# A nanobody against a SnoaL-like protein

## The starting complex

The starting design was a nanobody (VHH) modelled against a SnoaL-like domain-containing protein from Pseudomonadota.

Target sequence: MENKEILRRALTSLFEDYRGRDSEFMNYFSPDYHQWANGQDTDLGGLIEHFDKLQEIRPDRKIEFIDIVSDGDIVFDQHVVTATLSETKKIQVDVFAKWIIRNGLIVRCEELTRHRDQGPE

Starting nanobody: QVKLEESGGGLVQAGGSLRLSCAASGRTSSIIMSGWFRQTPGKERELVAAILVDTGATHYADSVKGRFTISRDNAKSTVYLQMNSLKPEDTAVYYCAARSRETVEAYWGPGTQVTVSS

Computed backbone of the complex, before any changes:
């Protein structure tokens, strides 16, 4: 399976199909997973905690991949996550990320995110 | 295809130790990662510990760090969980899991009960 497809399946599973099962992380993530996001470092435990909380407070989520490109172990992607809070309220986050994927497992992520404004326009 | 079978569960006093074993059979050379999960009634399974086959890199849940150790004997295709300083909160069914390079979904054992009495 290509690394781009591994990333697409992993993120789709976590954002759209997450059911509070820690086993989803064993399918895609290495035990030594490390993430840097917006100046904050975390590991596999922190990733699990994040998605457990996200499922509790924002269960209706969609992910849209804008671009995914890869070269060897390195994958870069751009995607948008949309969480629907009500019929008239959504939260959207732009994500640009670098991933390292080895032996079919995601080992590292470095990402920058931007919450879209809900301005009057 | 991989088949997993746990052993070593049982009843132990708080502060005691147990060693769980998980024997793998079938296409065991395809295994890239092994792990232990536990489940109490009414809750989802939680990850306890995981080990990467090729590097030996490990991860532990915060609640077990310093008390539990995961290890693997590659020659026997067997994974272990050494559980020390056991607490009543560690009472659960413990499941072995293995991730194969050939499939996305992990393989699971039937589970073994660990009960820690105070």
């Amino acid at each position: 399976m290509e690394n781009k497809e591994i990333l697409r399946r992993a993120l789709t599973s976590l954002f759209e199909d997450y059911r509070g099962r820690d086993s989803e992380f064993m399918n895609y993530f290495s035990p030594d997973y490390h993430q840097w996001a917006n100046g904050q470092d975390t590991d596999l435990g922190g990733l699990i905690e994040h998605f457990d909380k996200l499922q509790e407070i924002r269960p209706d989520r969609k992910i849209e991949f804008i671009d995914i490109v890869s070269d060897g172990d390195i994958v870069f992607d751009q995607h948008v996550v949309t969480a629907t809070l009500s019929e008239t309220k959504k939260i959207q986050v732009d994500v640009f990320a670098k991933w390292i994927i080895r032996n079919g497992l995601i080992v590292r992520c470095e990402e920058l995110t931007r919450h879209r404004d809900q301005g009057p326009e | 295809q991989v088949k997993l079978e746990e052993s070593g569960g049982g009843l132990v006093q708080a502060g005691g130790s147990l060693r769980l074993s998980c024997a793998a059979s079938g296409r065991t050379s395809s295994i890239i990662m092994s792990g232990w999960f536990r489940q109490t009634p009414g809750k989802e399974r939680e990850l306890v510990a995981a080990i990467l086959v090729d590097t030996g890199a490990t991860h532990y849940a915060d609640s077990v760090k310093g008390r539990f150790t995961i290890s693997r004997d590659n020659a026997k295709s067997t994974v272990y969980l050494q559980m020390n300083s056991l607490k009543p909160e560690d009472t659960a069914v413990y499941y072995c899991a293995a991730r194969s390079r050939e499939t996305v979904e992990a393989y699971w054992g039937p589970g073994t009960q660990v009960t820690v009495s105070s």

All structures were computed, and every statement about binding is a prediction from the modelled interface, not a measurement. Residues are numbered sequentially along each chain, without an antibody numbering scheme.

The nanobody sat over a short target helix carrying M26, N27 and Y28, and over the neighbouring loops. CDR1 lay against target M26, P31 and L105, while CDR2 surrounded P31 and hydrogen-bonded to N103. CDR3 ran along target N27, and framework residues covered target D22 and S23.

Each variant was made from, and compared with, the best design so far, called the reference. All mutations were in the nanobody.

## CDR2 and CDR1 near target P31 and L105

L52F, in CDR2, was predicted to be strongly deleterious. The leucine had packed against target P31, whereas the phenylalanine variant could not be placed reliably on the target. The space beside the proline probably suited a compact aliphatic group better than a broad, rigid ring.

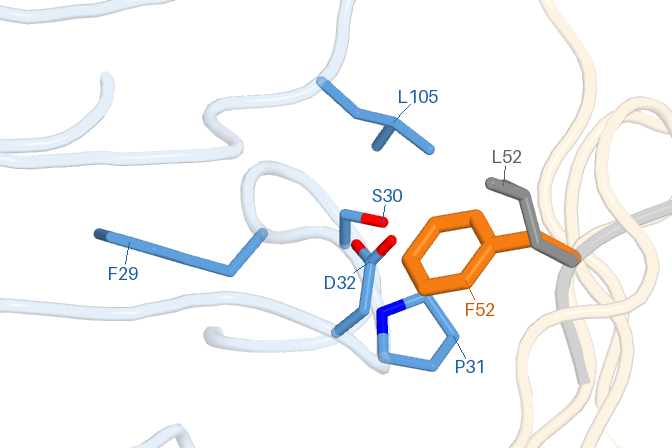
L52F overlaid on the reference pose near target P31, D32 and L105, with the old side chain gray, the new one orange and target residues blue. The close-ups each come from a single predicted structure, whose polar contacts are dashed; some don't hold up in repeat predictions, and the text doesn't count them.

I51L, one position earlier, was predicted to be neutral. Both isomers only grazed target P31, so moving the side-chain branch changed little. A contact appeared between framework E44 and target R21, but the mutation was not kept.

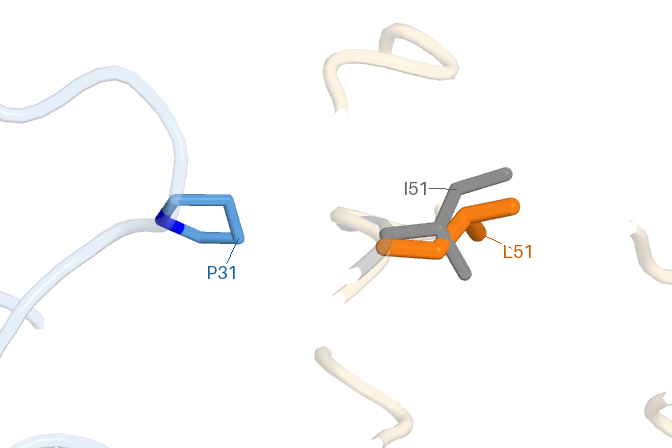
I51L beside target P31.

I32V, in CDR1, left computed binding essentially unchanged. Valine packed against target L105 as isoleucine had, suggesting that the extra carbon was dispensable for this hydrophobic contact. The reference retained isoleucine.

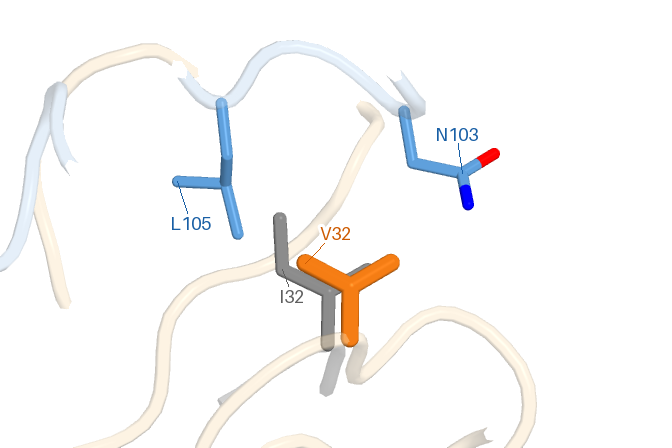
I32V with target N103 and L105.

With H59K, in CDR2, the modelled interface deteriorated sharply. The histidine had rested against target P31 and L44, and lysine left no dependable pose. A flexible chain ending in a positive charge may have been a poor substitute for a flat ring against these nonpolar residues.

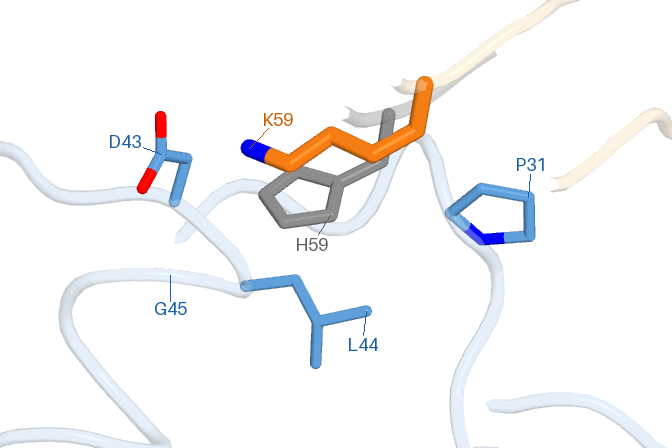
H59K near target P31, D43, L44 and G45.

## CDR3 along target N27

V104I was predicted to boost binding and became the reference. Isoleucine touched the same target residues as valine, M1, N27 and Y28, so its extra carbon plausibly filled the existing site more fully. Framework E44 also met target R21, although that contact had brought no evident benefit with I51L.

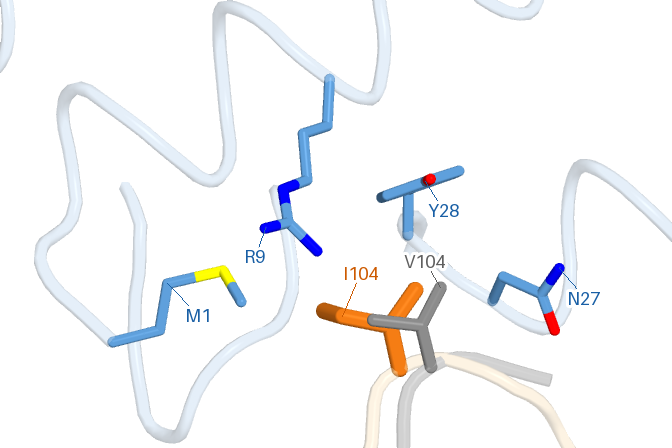
V104I among target M1, R9, N27 and Y28.

The double mutation R101N/E105P ranked higher, and both changes were carried forward. R101 had made no stable contact and N101 only brushed target N103, while position 105 remained at the fringe of target N27. In the framework, E46 gained a salt bridge to target R21, while E44 lost its packing and L47 its backbone hydrogen bond to target D22. Proline may have stiffened CDR3, but this variant could not apportion the gain between the mutations.

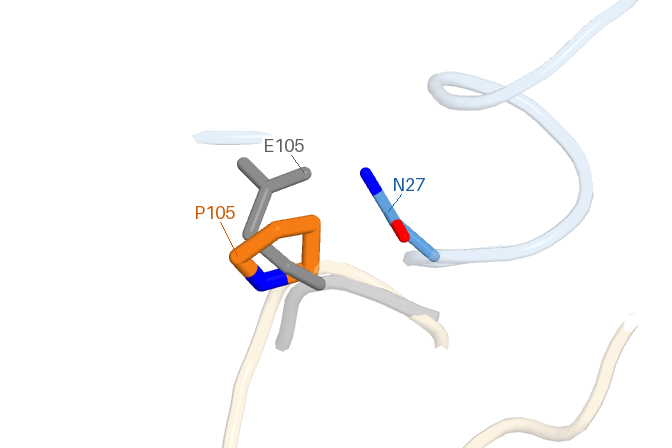
E105P beside target N27.

## Positions facing target M26

G35D, in CDR1, was predicted to diminish binding severely. Glycine had lain just within reach of target M26, and with aspartate the complex could no longer be modelled with confidence. The mutation probably forced both bulk and an unpaired charge against the methionine.

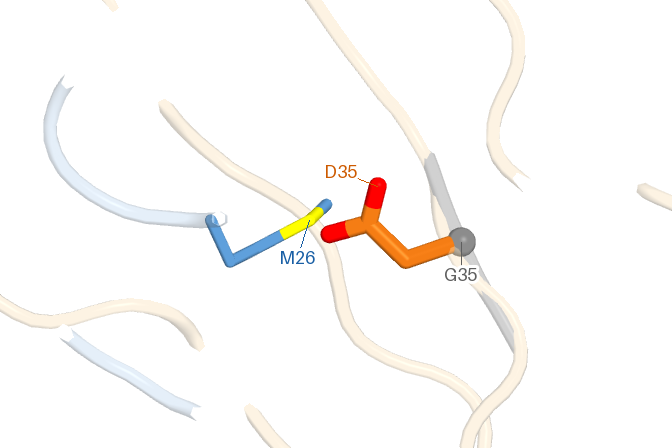
G35D overlaid on the reference pose beside target M26.

Computed binding went down with A106N in CDR3. Asparagine kept the backbone hydrogen bond to target N27, added another bond to that residue and packed against target M26, while nanobody A50 lost contact with target P31. The local gains may have come at the cost of a poorer fit in CDR2.

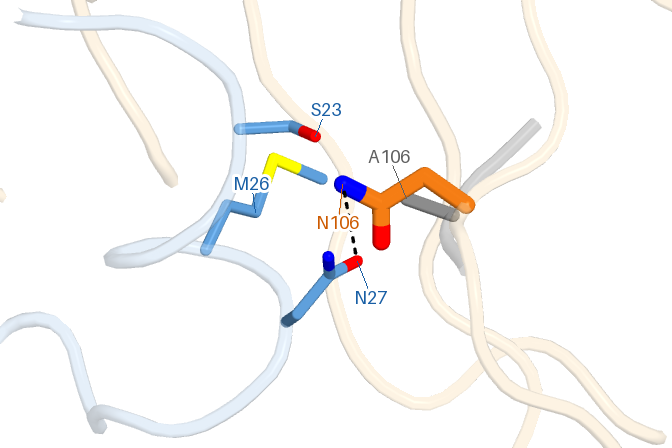
A106N with target S23, M26 and N27.

M33W/A97F, spanning CDR1 and CDR3, ranked far lower. M33 had packed against target M26, P31 and L105, and A97 against M26. With two large aromatic groups there, no credible pose emerged. Crowding around target M26 was a likely cause, though either mutation might have been responsible.

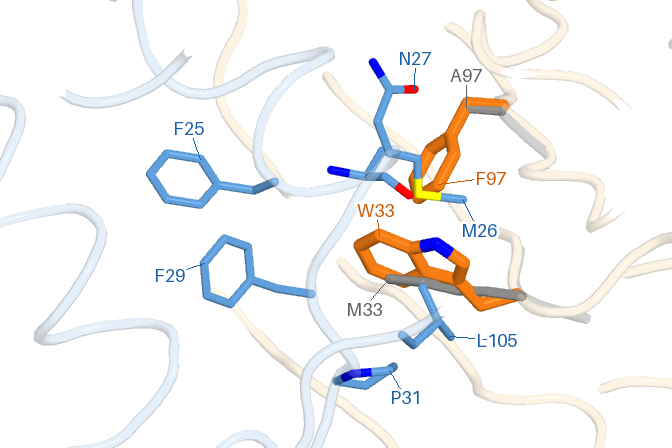
M33W/A97F overlaid on the reference pose near target F25, M26, N27, F29, P31 and L105.

S34Y, in CDR1, was predicted to have no appreciable effect and was not adopted. Tyrosine, like serine, made only glancing contact with target M26, suggesting that its ring pointed away from the interface. Nanobody D62 no longer lay near the similarly charged target E49, without evident benefit.

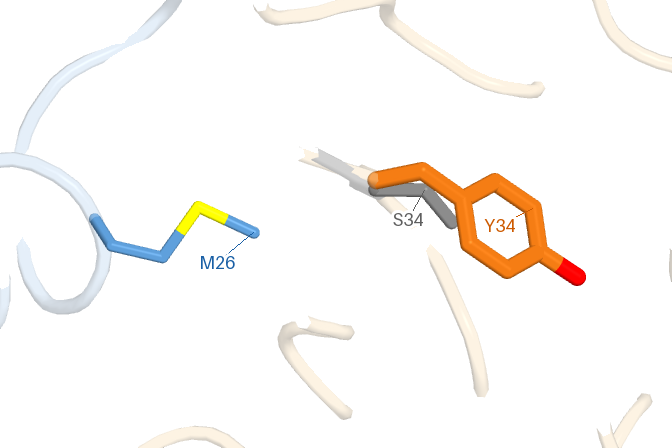
S34Y near target M26.

## CDR1 and CDR3 around the target helix and adjoining loops

The modelled interface deteriorated with I32L/P105A. Leucine packed against target N103 instead of L105, giving up a hydrophobic partner for a polar one. Alanine, like proline, hardly reached target N27, and nanobody R99 gained contact with target M26. Either the displaced packing or the removal of proline could have accounted for the decline.

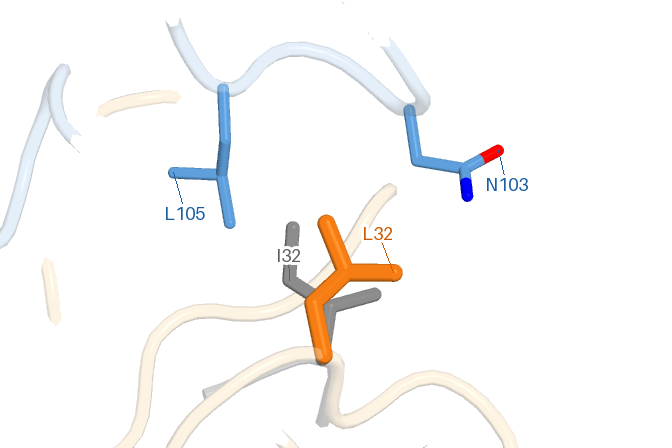
I32L with target N103 and L105.

P105V alone was predicted to be deleterious. Both residues merely skimmed target N27, so direct contacts did not explain the result. Proline restricts backbone rotation, and it may have held CDR3 in a useful shape that valine could not maintain.

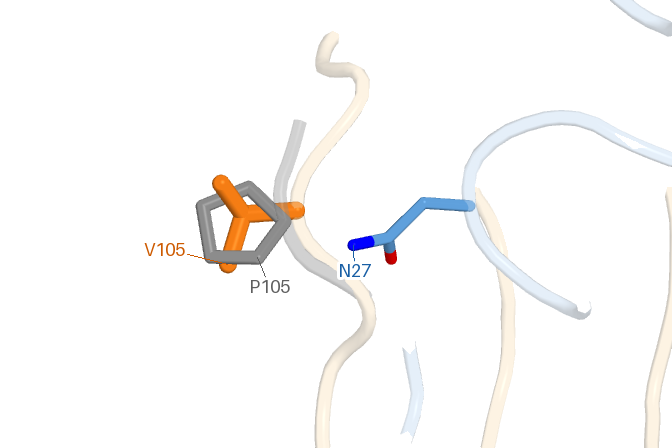
P105V beside target N27.

With M33Q the modelled interface improved, making this variant the reference. Glutamine still packed against target M26 and L105 and, although it lost P31, formed hydrogen bonds to the backbone of target M26 and F29. Its amide apparently satisfied polar groups that methionine could only cover. The framework contacts shifted too: F37 and W108 met target E24, and R45 made a backbone hydrogen bond to target R19, while E46 lost its salt bridge.

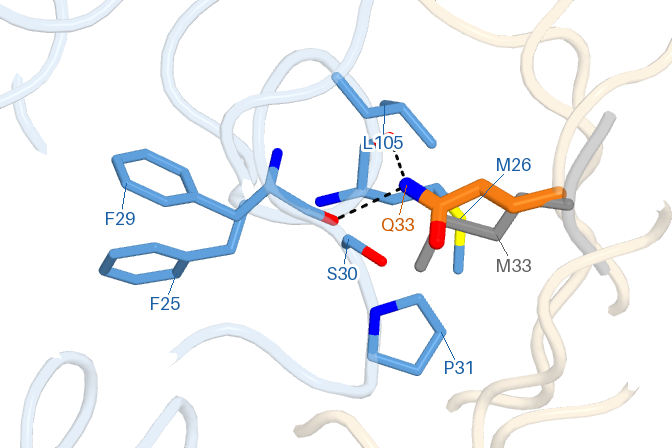
M33Q among target F25, M26, F29, S30, P31 and L105.

I104H sent computed binding steeply down. Histidine packed against target Y28 and hydrogen-bonded to it, but lost isoleucine's contacts with target M1 and N27. Framework contacts with target R19 also disappeared. Together with V104I, this suggested that nonpolar filling of the site mattered more than an added polar bond.

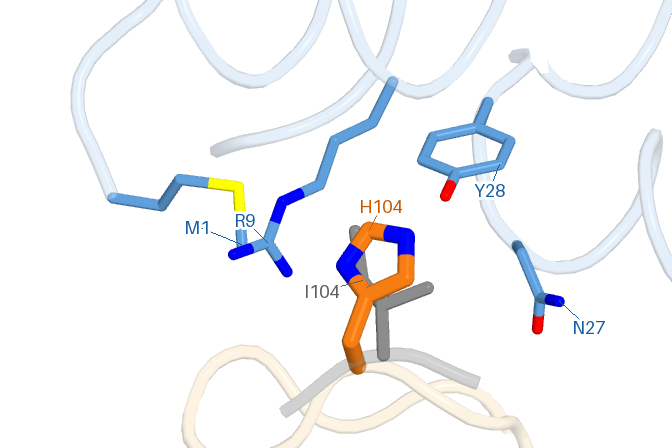
I104H among target M1, R9, N27 and Y28.

I32P was predicted to be highly deleterious. Proline still packed against target L105 and also reached N103, but the framework lost its contacts with target E24 and the R45 bond to target R19. Proline's constrained backbone and missing amide hydrogen may have distorted CDR1 next to Q33, shifting the whole nanobody.

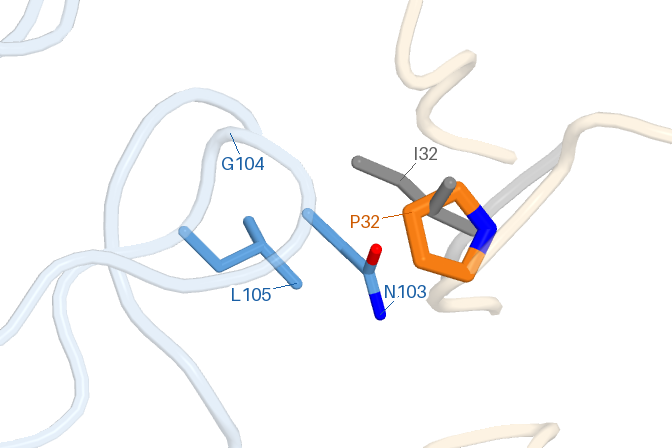
I32P with target N103, G104 and L105.

Q33I ranked far below the reference. Isoleucine packed against target M26, P31 and L105, as methionine once had, but could not form glutamine's hydrogen bonds. Nanobody A50 lost target P31 and R45 lost its bond to target R19, although the E46 salt bridge returned. The comparison pointed to the amide as the valuable feature at position 33.

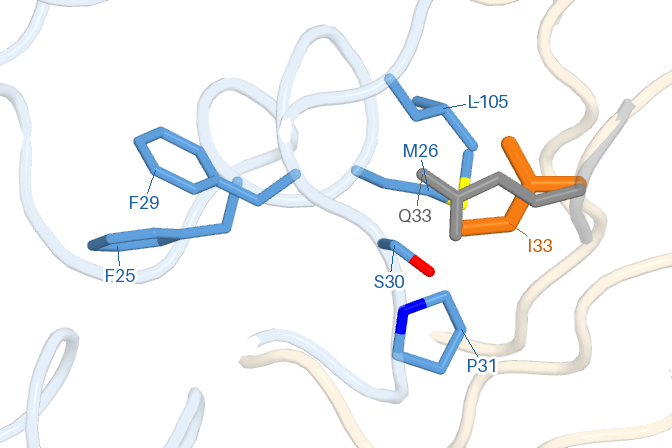
Q33I among target F25, M26, F29, S30, P31 and L105.

P105D was predicted to diminish binding. Proline had lightly touched target R21, D22 and N27, whereas aspartate brushed only N27, and the framework lost contact with target R19. A negative charge near target D22 may have contributed, but lost rigidity would account for both this result and P105V.

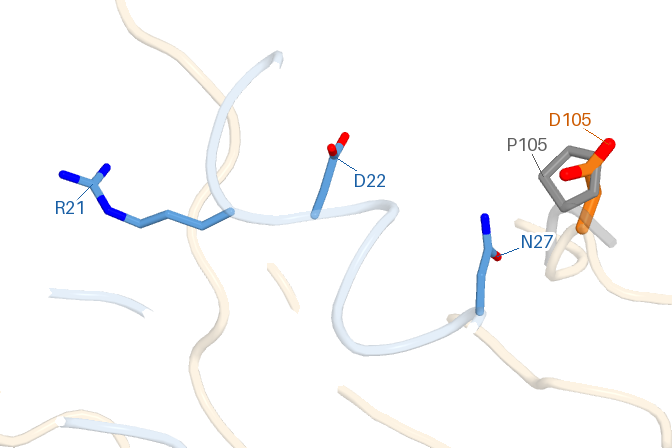
P105D near target R21, D22 and N27.

Computed binding fell drastically with R99L in CDR3. Arginine had packed against target M26 and N27 while hydrogen-bonding to the backbone of target N27 and G104. Leucine, shorter and lacking side-chain donors, could not bridge these two segments, which probably explained why the variant had no well-defined pose.

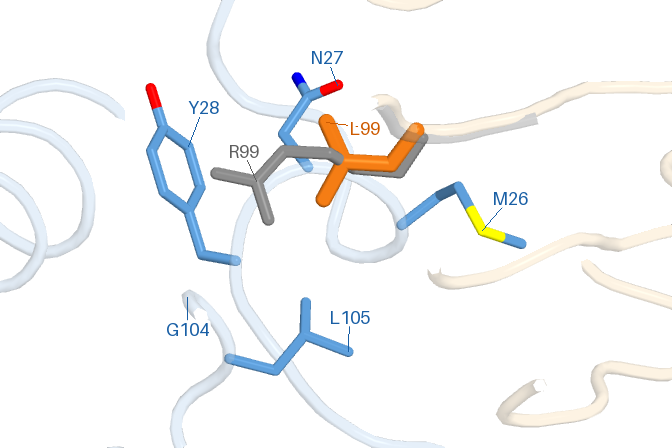
R99L overlaid on the reference pose near target M26, N27, Y28, G104 and L105.

## The interface as a whole

The best design combined M33Q/R101N/V104I/E105P. It ranked far higher than the starting nanobody, and its interface was predicted with confidence.

Final nanobody: QVKLEESGGGLVQAGGSLRLSCAASGRTSSIIQSGWFRQTPGKERELVAAILVDTGATHYADSVKGRFTISRDNAKSTVYLQMNSLKPEDTAVYYCAARSNETIPAYWGPGTQVTVSS

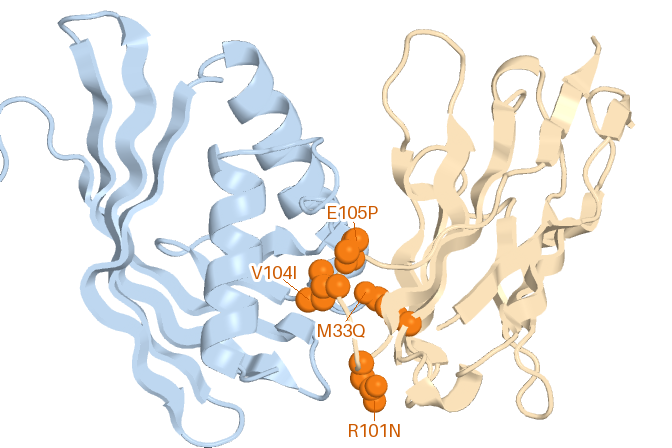
The final complex, with the target pale blue, the nanobody pale orange and the side chains that differ from the start shown as orange spheres.

The predictions favored a binder that reached the target's exposed backbone with long polar side chains. Nanobody Q33 bonded to target M26 and F29, and R99 to target N27 and G104. An aliphatic replacement at either position carried a large predicted penalty.

Around these anchors, the models preferred closely fitted packing: isoleucine at nanobody position 104 against target M1, N27 and Y28, isoleucine or valine at 32 against target L105, and leucine at 52 and histidine at 59 against target P31. Proline was favored at nanobody position 105, probably for loop shape, and the small G35, A97 and A106 appeared to leave room for target M26.

The predictions argued against added bulk or charge facing target M26 and P31, proline at nanobody position 32, and histidine at 104. Extra hydrogen bonds were favored where the surrounding fit largely survived, but not where they came with lost packing at target P31 or at M1 and N27.